# Mutating a nanobody against a bacterial nucleotidyl transferase domain protein

The target is a bacterial polymerase nucleotidyl transferase domain-containing protein.

Target sequence: MIDLNKIKSILIQLKPELLLKYPIASIGLFGSVVRDDFNTNSDIDIIVDFNGNIGIEFVTLAEELEQKLNRKVDLVSRGGIKQKYFNVIEPEIIYV

Starting nanobody, numbered sequentially rather than by an antibody scheme: EVQLVESGGGLVQAGGSLRLSCVASGIFIQFIPVAWYRQPPGNERDWVATILASYTFYADSVKGRFTVSRDNAKNTLYLQMNSLEPEDTATYYCWDDVREIWGQGTLVTVSS

Here is the predicted structure of the unmutated complex.
Amino acid sequence: MIDLNKIKSILIQLKPELLLKYPIASIGLFGSVVRDDFNTNSDIDIIVDFNGNIGIEFVTLAEELEQKLNRKVDLVSRGGIKQKYFNVIEPEIIYV
Amino acid sequence: EVQLVESGGGLVQAGGSLRLSCVASGIFIQFIPVAWYRQPPGNERDWVATILASYTFYADSVKGRFTVSRDNAKNTLYLQMNSLEPEDTATYYCWDDVREIWGQGTLVTVSS
């Protein structure tokens, strides 16, 4: 029932609040939610780049996104993945 | 302290199936790239598969036969191995791609 456009709308509405709480430089959707294999049981894949230090707040951010999206979220930090994986993901990222 | 503990290895006949597990502690595997590698006897470790978010990546030699997955609630990585061949005989290792930490390994022997 939930689709990419609805998820994008929710994230766009949330982004100002998130930027006040977390040192987020960018936030984007990737994975099955931006492809044609997304279904009602799929996790929402979100990639975030930070412009400051983040610690345990990373887990808090993931939980907040899950609450607001009412679905499991796989939250990935851009700085936490090697370029070889980013090269595969990058072409399909939809930033909000 | 980060620890990765593999299990599920054993002796299996060619054509058979086996599922490996890697239980992680001290990290949350849901947020990082985690991988399976294998070391055939007398050889170097070869990459097998990686999971990152909803993405899975496979070496050509295992595509269509092996499936990597995880259970975030159990903080556990899995490798389902089907249509096993004698060439799949190796010690299989779990790998934290961020911290570059290996597990202890679990031996898989495929007999013809």

All structures and outcomes here are computed predictions, and none has been tested experimentally.

1. Mutating binder Phe31 to Tyr and Arg99 to Lys strengthens predicted binding. In CDR1, the tyrosine rests against target Phe58, Ala62 and Leu75, just as the phenylalanine does, while neither residue at position 99 in CDR3 makes a lasting target contact. The contacts do not explain the gain. Both mutations carry forward as the running best.

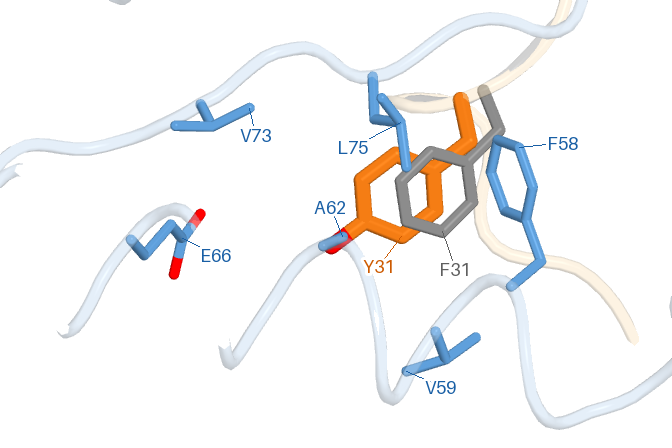
Binder Phe31 (gray) to Tyr (orange), with target residues including Phe58, Ala62 and Leu75 in blue. Here and below, any dashes link polar atoms that lie close in one sampled model; the text follows the consensus of the predictions, so the two can differ.

2. With binder Ser54 to Gly and Trp95 to Tyr, predicted affinity decreases sharply. Ser54 in CDR2 hydrogen-bonds to target Asp45 through both backbone and side chain, and glycine keeps neither bond. Position 95 only grazes target Lys82 either way, so the lost bonds are the likelier cause, though the mutations are not tested separately.

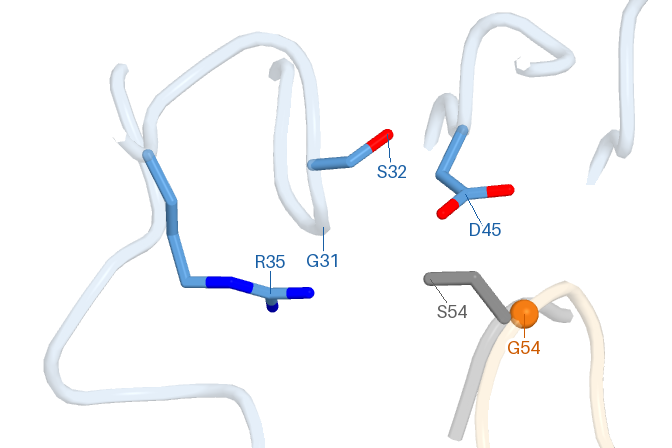
Binder Ser54 to Gly, near target Ser32, Arg35 and Asp45.

3. Binder Phe28 to Asn and Leu52 to Phe make predicted binding much weaker. Asn28 gives up a hydrophobic contact with target Val59. Phe52 meets the same target residues as leucine: Val76, Ile81, Tyr85 and Ile89. Its ring may be too bulky there, or losing the ring at position 28 may be what hurts.

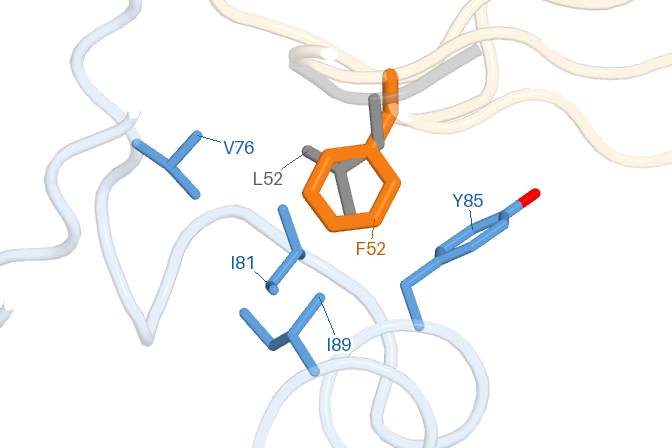
Binder Leu52 to Phe, among target Val76, Ile81, Tyr85 and Ile89.

4. Changing binder Gln30 to Arg and Leu52 to Ile increases predicted affinity. Arg30 keeps the hydrogen bond to the target Val73 backbone and forms salt bridges with target Asp43 and Asp74, despite the nearby positive charge of target Lys72. Ile52 stays against target Ile81, Tyr85 and Ile89 but leaves Val76. Charge pairing, side-chain shape or both could help, and this variant becomes the running best.

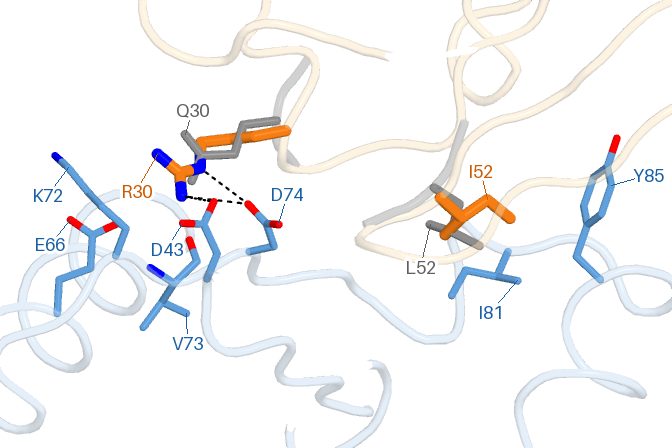
Binder Gln30 to Arg and Leu52 to Ile, with target Asp43, Asp74, Ile81 and Tyr85.

5. Binder Arg30 to Gly with Tyr31 to Phe weakens predicted binding. Glycine loses both salt bridges and the hydrogen bond to target Val73, whereas Phe31 keeps the tyrosine's partners and adds target Val59. This points toward position 30, although the missing tyrosine hydroxyl may also matter.

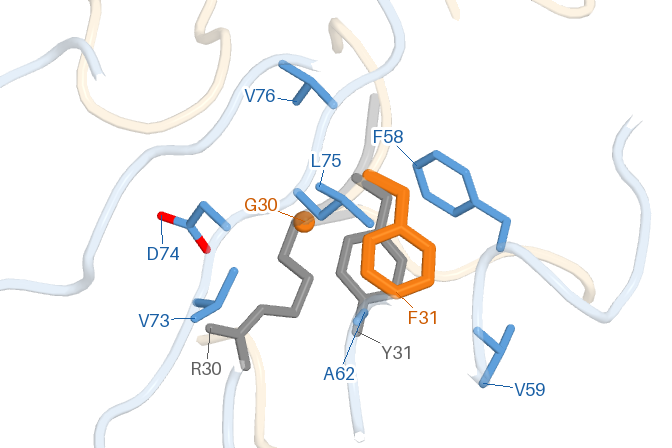
Binder Arg30 to Gly and Tyr31 to Phe, with target Phe58, Val73 and Asp74.

6. After binder Tyr31 to His and Ile52 to Leu, predicted affinity is about the same. His31 retains target Phe58 and Leu75, trades Ala62 for Asp74, and hydrogen-bonds to the Leu75 backbone. Leu52 regains target Val76, but binder Pro33 loses its contacts. Gains and losses may cancel, and the running best stands.

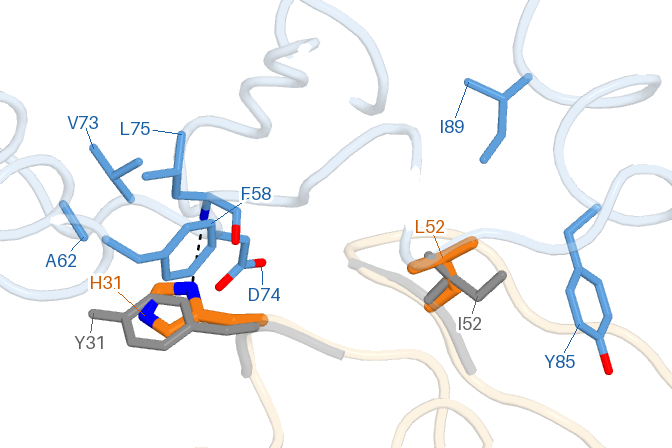
Binder Tyr31 to His and Ile52 to Leu, with target Phe58, Leu75, Tyr85 and Ile89.

7. Binder Arg30 to Gln and Tyr31 to His leave predicted binding essentially unchanged. Gln30 holds the target Val73 backbone without any salt bridges, and His31 again bonds to the target Leu75 backbone. Either that bond compensates, or the salt bridges contribute little. Neither mutation is kept.

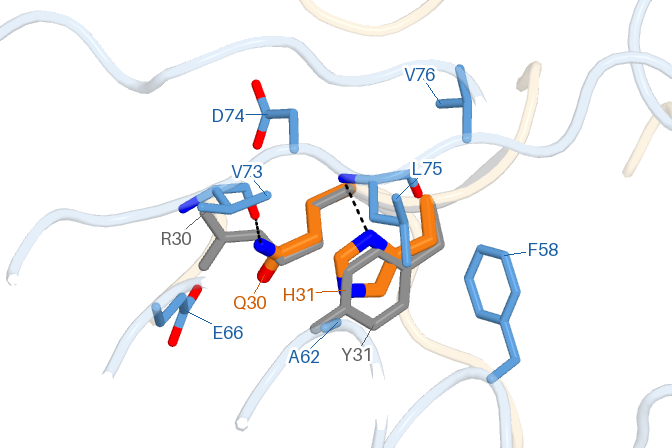
Binder Arg30 to Gln and Tyr31 to His, with target Val73, Asp74 and Leu75.

8. Pairing binder Tyr31 to Ile with Thr50 to Asp greatly decreases predicted affinity. The complex cannot be modelled reliably, so there are no new contacts to interpret. In the running best, Thr50 both touches and hydrogen-bonds to target Tyr85. A charge there may be costly to bury, and position 31 also loses its ring.

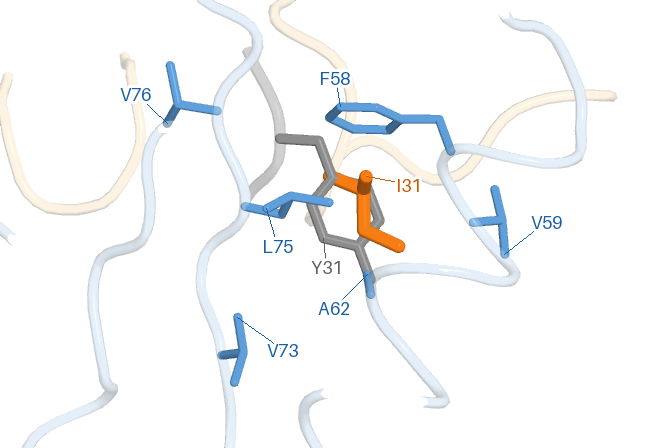
Binder Tyr31 to Ile, with target Phe58, Ala62 and Leu75.

9. With binder Pro33 to Arg and Tyr55 to His, predicted binding is far weaker. Arg33 gains a hydrogen bond to the target Gly80 backbone, while His55 keeps the bond to target Glu92 but packs less widely. Binder Tyr31 separates from target Leu75, and binder Ile52 from target Ile81, suggesting that the new side chains disturb neighboring packing.

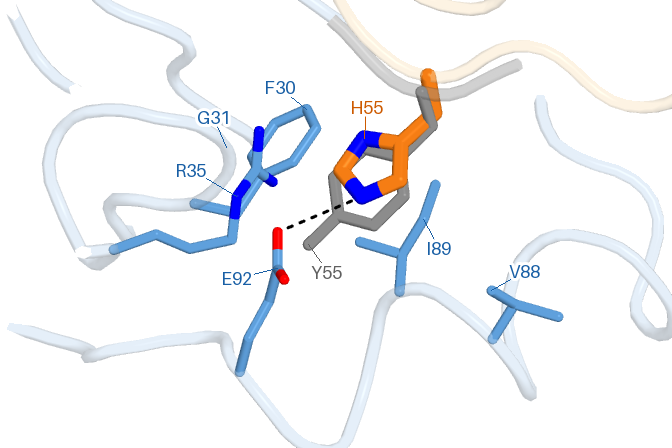
Binder Tyr55 to His, near target Phe30, Ile89 and Glu92.

10. On its own, binder Tyr31 to Thr decreases predicted affinity. The short side chain reaches target Phe58 but no longer Ala62 or Leu75. Next door, binder Arg30 loses its salt bridges and hydrogen bond, so a ring at position 31 probably both covers this hydrophobic patch and steadies the loop.

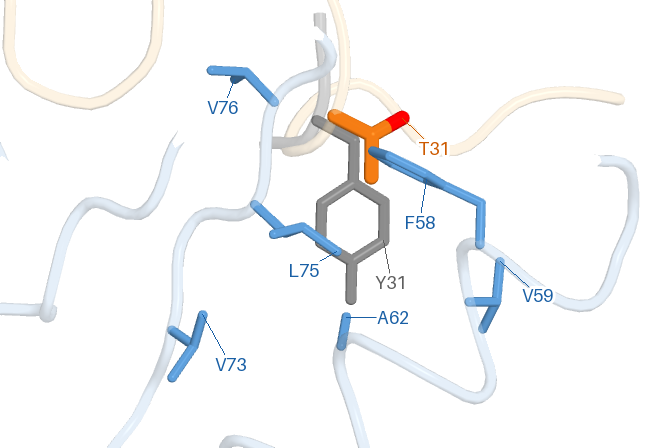
Binder Tyr31 to Thr, with target Phe58, Ala62 and Leu75.

11. Binder Phe28 to Ser and Phe57 to Ile weaken predicted binding severely. Phe57 lies against target Tyr85 and Val88, and isoleucine keeps only Val88, removing a contact between aromatic rings. Position 28 has no consistent target contact before or after, but its ring could support the shape of CDR1, so either mutation may be responsible.

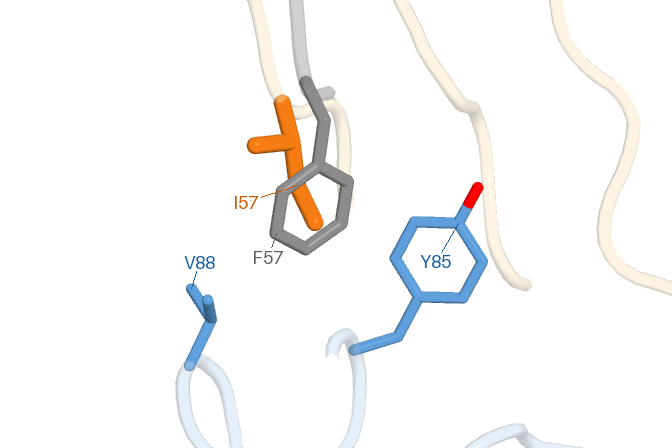
Binder Phe57 to Ile, beside target Tyr85 and Val88.

12. When binder Ile52 to Leu is combined with Val98 to Tyr, predicted affinity decreases. Leu52 gains target Val76 but loses Ile89, and the larger Tyr98 still touches only target Gly80. Since Leu52 is tolerated alongside His31 in variant 6, the added bulk at position 98 is a plausible but unproven cause.

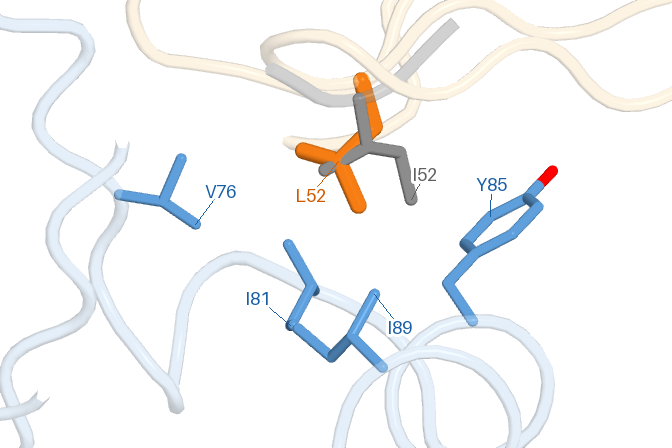
Binder Ile52 to Leu, among target Val76, Ile81, Tyr85 and Ile89.

13. The single binder mutation Ala53 to Met makes predicted binding much weaker. Alanine sits against target Phe30 and Asp45, and methionine extends to Asp74, Leu75 and Val76 as well. Meanwhile, binder Arg30 loses its salt bridge to target Asp43, and binder Ser54 its bond to the target Ser32 backbone. The extra contacts probably reflect crowding in a small space.

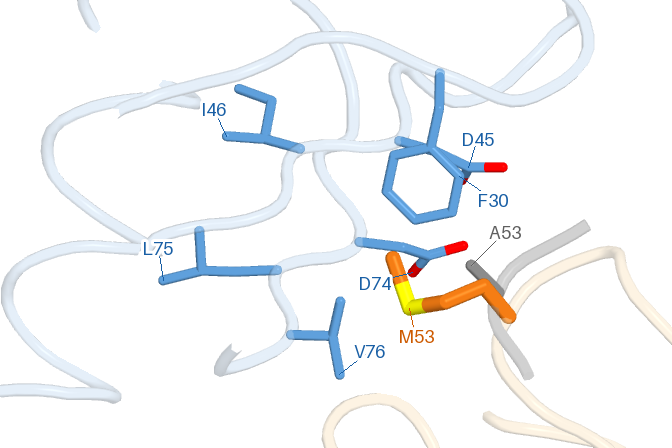
Binder Ala53 to Met, with target Phe30, Asp45, Asp74 and Val76.

14. Binder Pro33 to Ser decreases predicted affinity. Proline nestles against target Gly80 and Ile81, whereas serine only brushes Gly80 and Tyr85. The polar, more flexible serine likely gives up both nonpolar packing and the backbone restraint that proline provides.

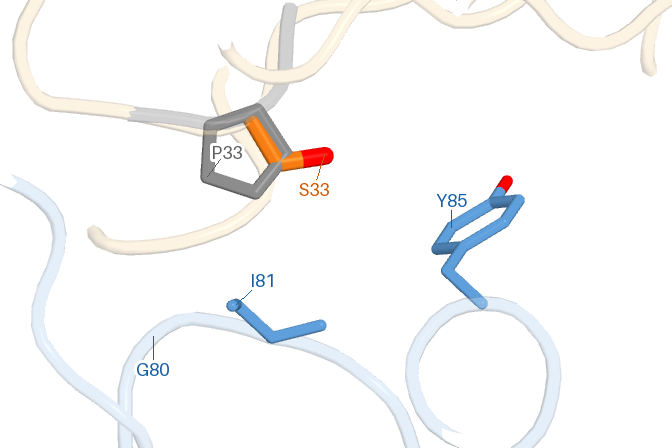
Binder Pro33 to Ser, near target Gly80, Ile81 and Tyr85.

15. With binder Tyr55 to Ile, predicted binding is stronger. Tyrosine contacts target Phe30, Gly31, Ile89 and Glu92 and hydrogen-bonds to the last, yet isoleucine keeps only Phe30. Binder Phe28 does return to target Val59, but the local contacts do not explain the gain. Perhaps a compact hydrophobic side chain fits with less strain. Ile55 joins the running best.

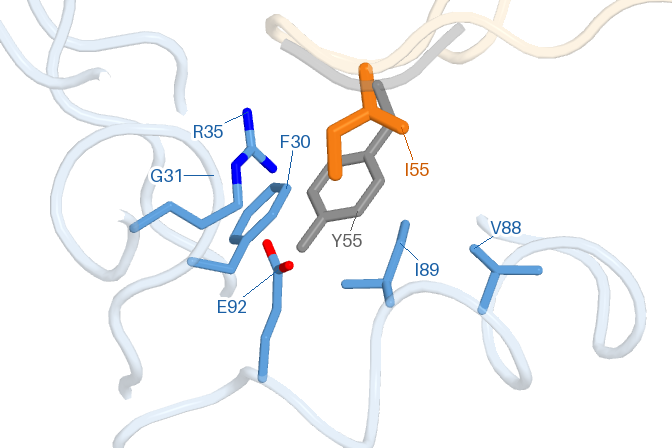
Binder Tyr55 to Ile, near target Phe30, Ile89 and Glu92.

16. Reverting binder Tyr31 to Phe and Ile55 to Tyr decreases predicted affinity. Tyr55 recovers its former contacts and Phe31 has the same partners as tyrosine, but binder Arg30 loses its salt bridge to target Asp74. The result agrees with the preference for isoleucine in variant 15, leaving the share due to position 31 uncertain.

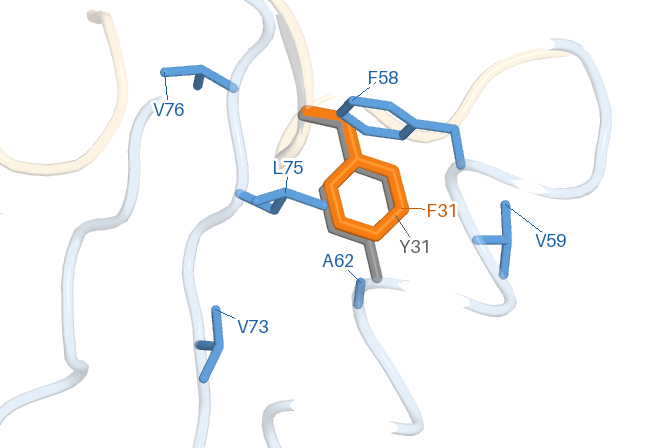
Binder Tyr31 to Phe, with target Phe58, Ala62 and Leu75.

17. Binder Tyr31 to Met and Ile52 to Met give far weaker predicted binding. Met31 keeps target Phe58 but exchanges Ala62 and Leu75 for Val59, and Met52 adds target Val76. Binder Pro33 and Val98 both come away from target Gly80. Flexible methionines may define the binding surface less well than a ring and a branched side chain do.

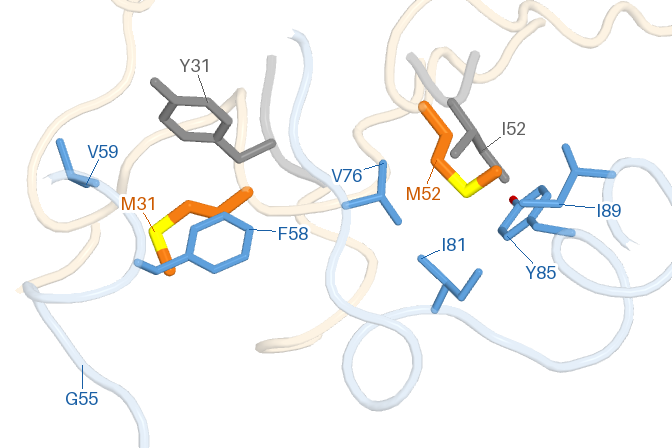
Binder Tyr31 to Met and Ile52 to Met, with target Phe58, Val59, Ile81 and Tyr85.

18. Mutating binder Pro33 to Phe decreases predicted affinity steeply. The ring keeps target Gly80 and Ile81 and adds Val76, but binder Ile52 loses target Ile81 and binder Tyr31 loses target Leu75. The same losses accompany Arg33 in variant 9, suggesting that a large residue here displaces its neighbors.

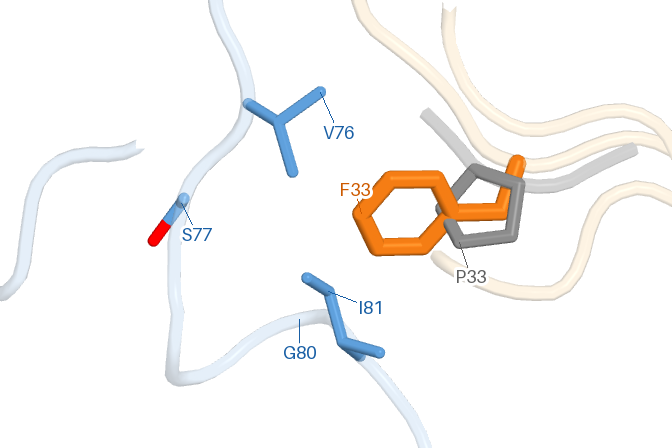
Binder Pro33 to Phe, near target Val76, Gly80 and Ile81.

The best design overall is variant 15, whose predicted binding is much stronger than that of the starting nanobody. It carries Gln30 to Arg, Phe31 to Tyr, Leu52 to Ile, Tyr55 to Ile and Arg99 to Lys.

Final sequence: EVQLVESGGGLVQAGGSLRLSCVASGIFIRYIPVAWYRQPPGNERDWVATIIASITFYADSVKGRFTVSRDNAKNTLYLQMNSLEPEDTATYYCWDDVKEIWGQGTLVTVSS

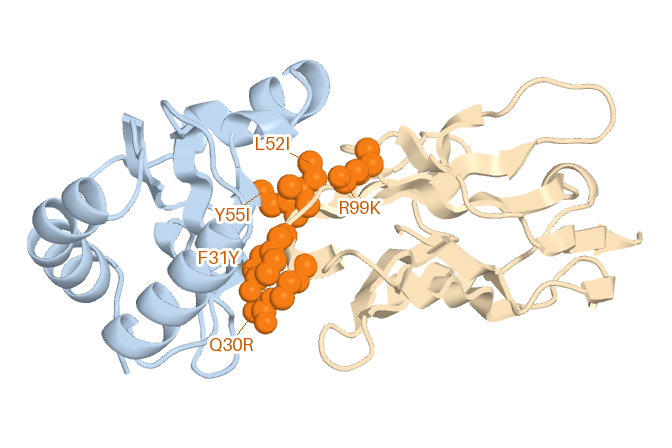
The final complex, with the target pale blue, the binder pale orange and side chains that differ from the start as orange spheres.

In CDR1, the predictions favor a ring at binder position 31 against target Phe58 and Leu75, with tyrosine retained and histidine apparently tolerated, and proline at 33 against target Gly80 and Ile81. Position 30 suits a long polar side chain that reaches the target Val73 backbone. In the final design, binder Arg30 also pairs with target Glu66 and Asp74.

In CDR2, they favor branched hydrophobic residues at binder positions 52 and 55, facing the target's Ile81, Tyr85 and Ile89 patch and its Phe30 respectively, with a small alanine at 53. Paired mutations suggest keeping binder Ser54 on target Asp45, binder Thr50 and Phe57 on target Tyr85, and binder Phe28 near target Val59. Salt bridges from binder Arg70 to target Asp74, and from binder Asp97 and Glu100 to target Lys82, also line the interface, though no variant tests them.

The predictions disfavor bulk at binder positions 33 and 53 and loss of the ring at 31. Against this target, they reward side chains that fit the available space more than side chains that simply touch more of it.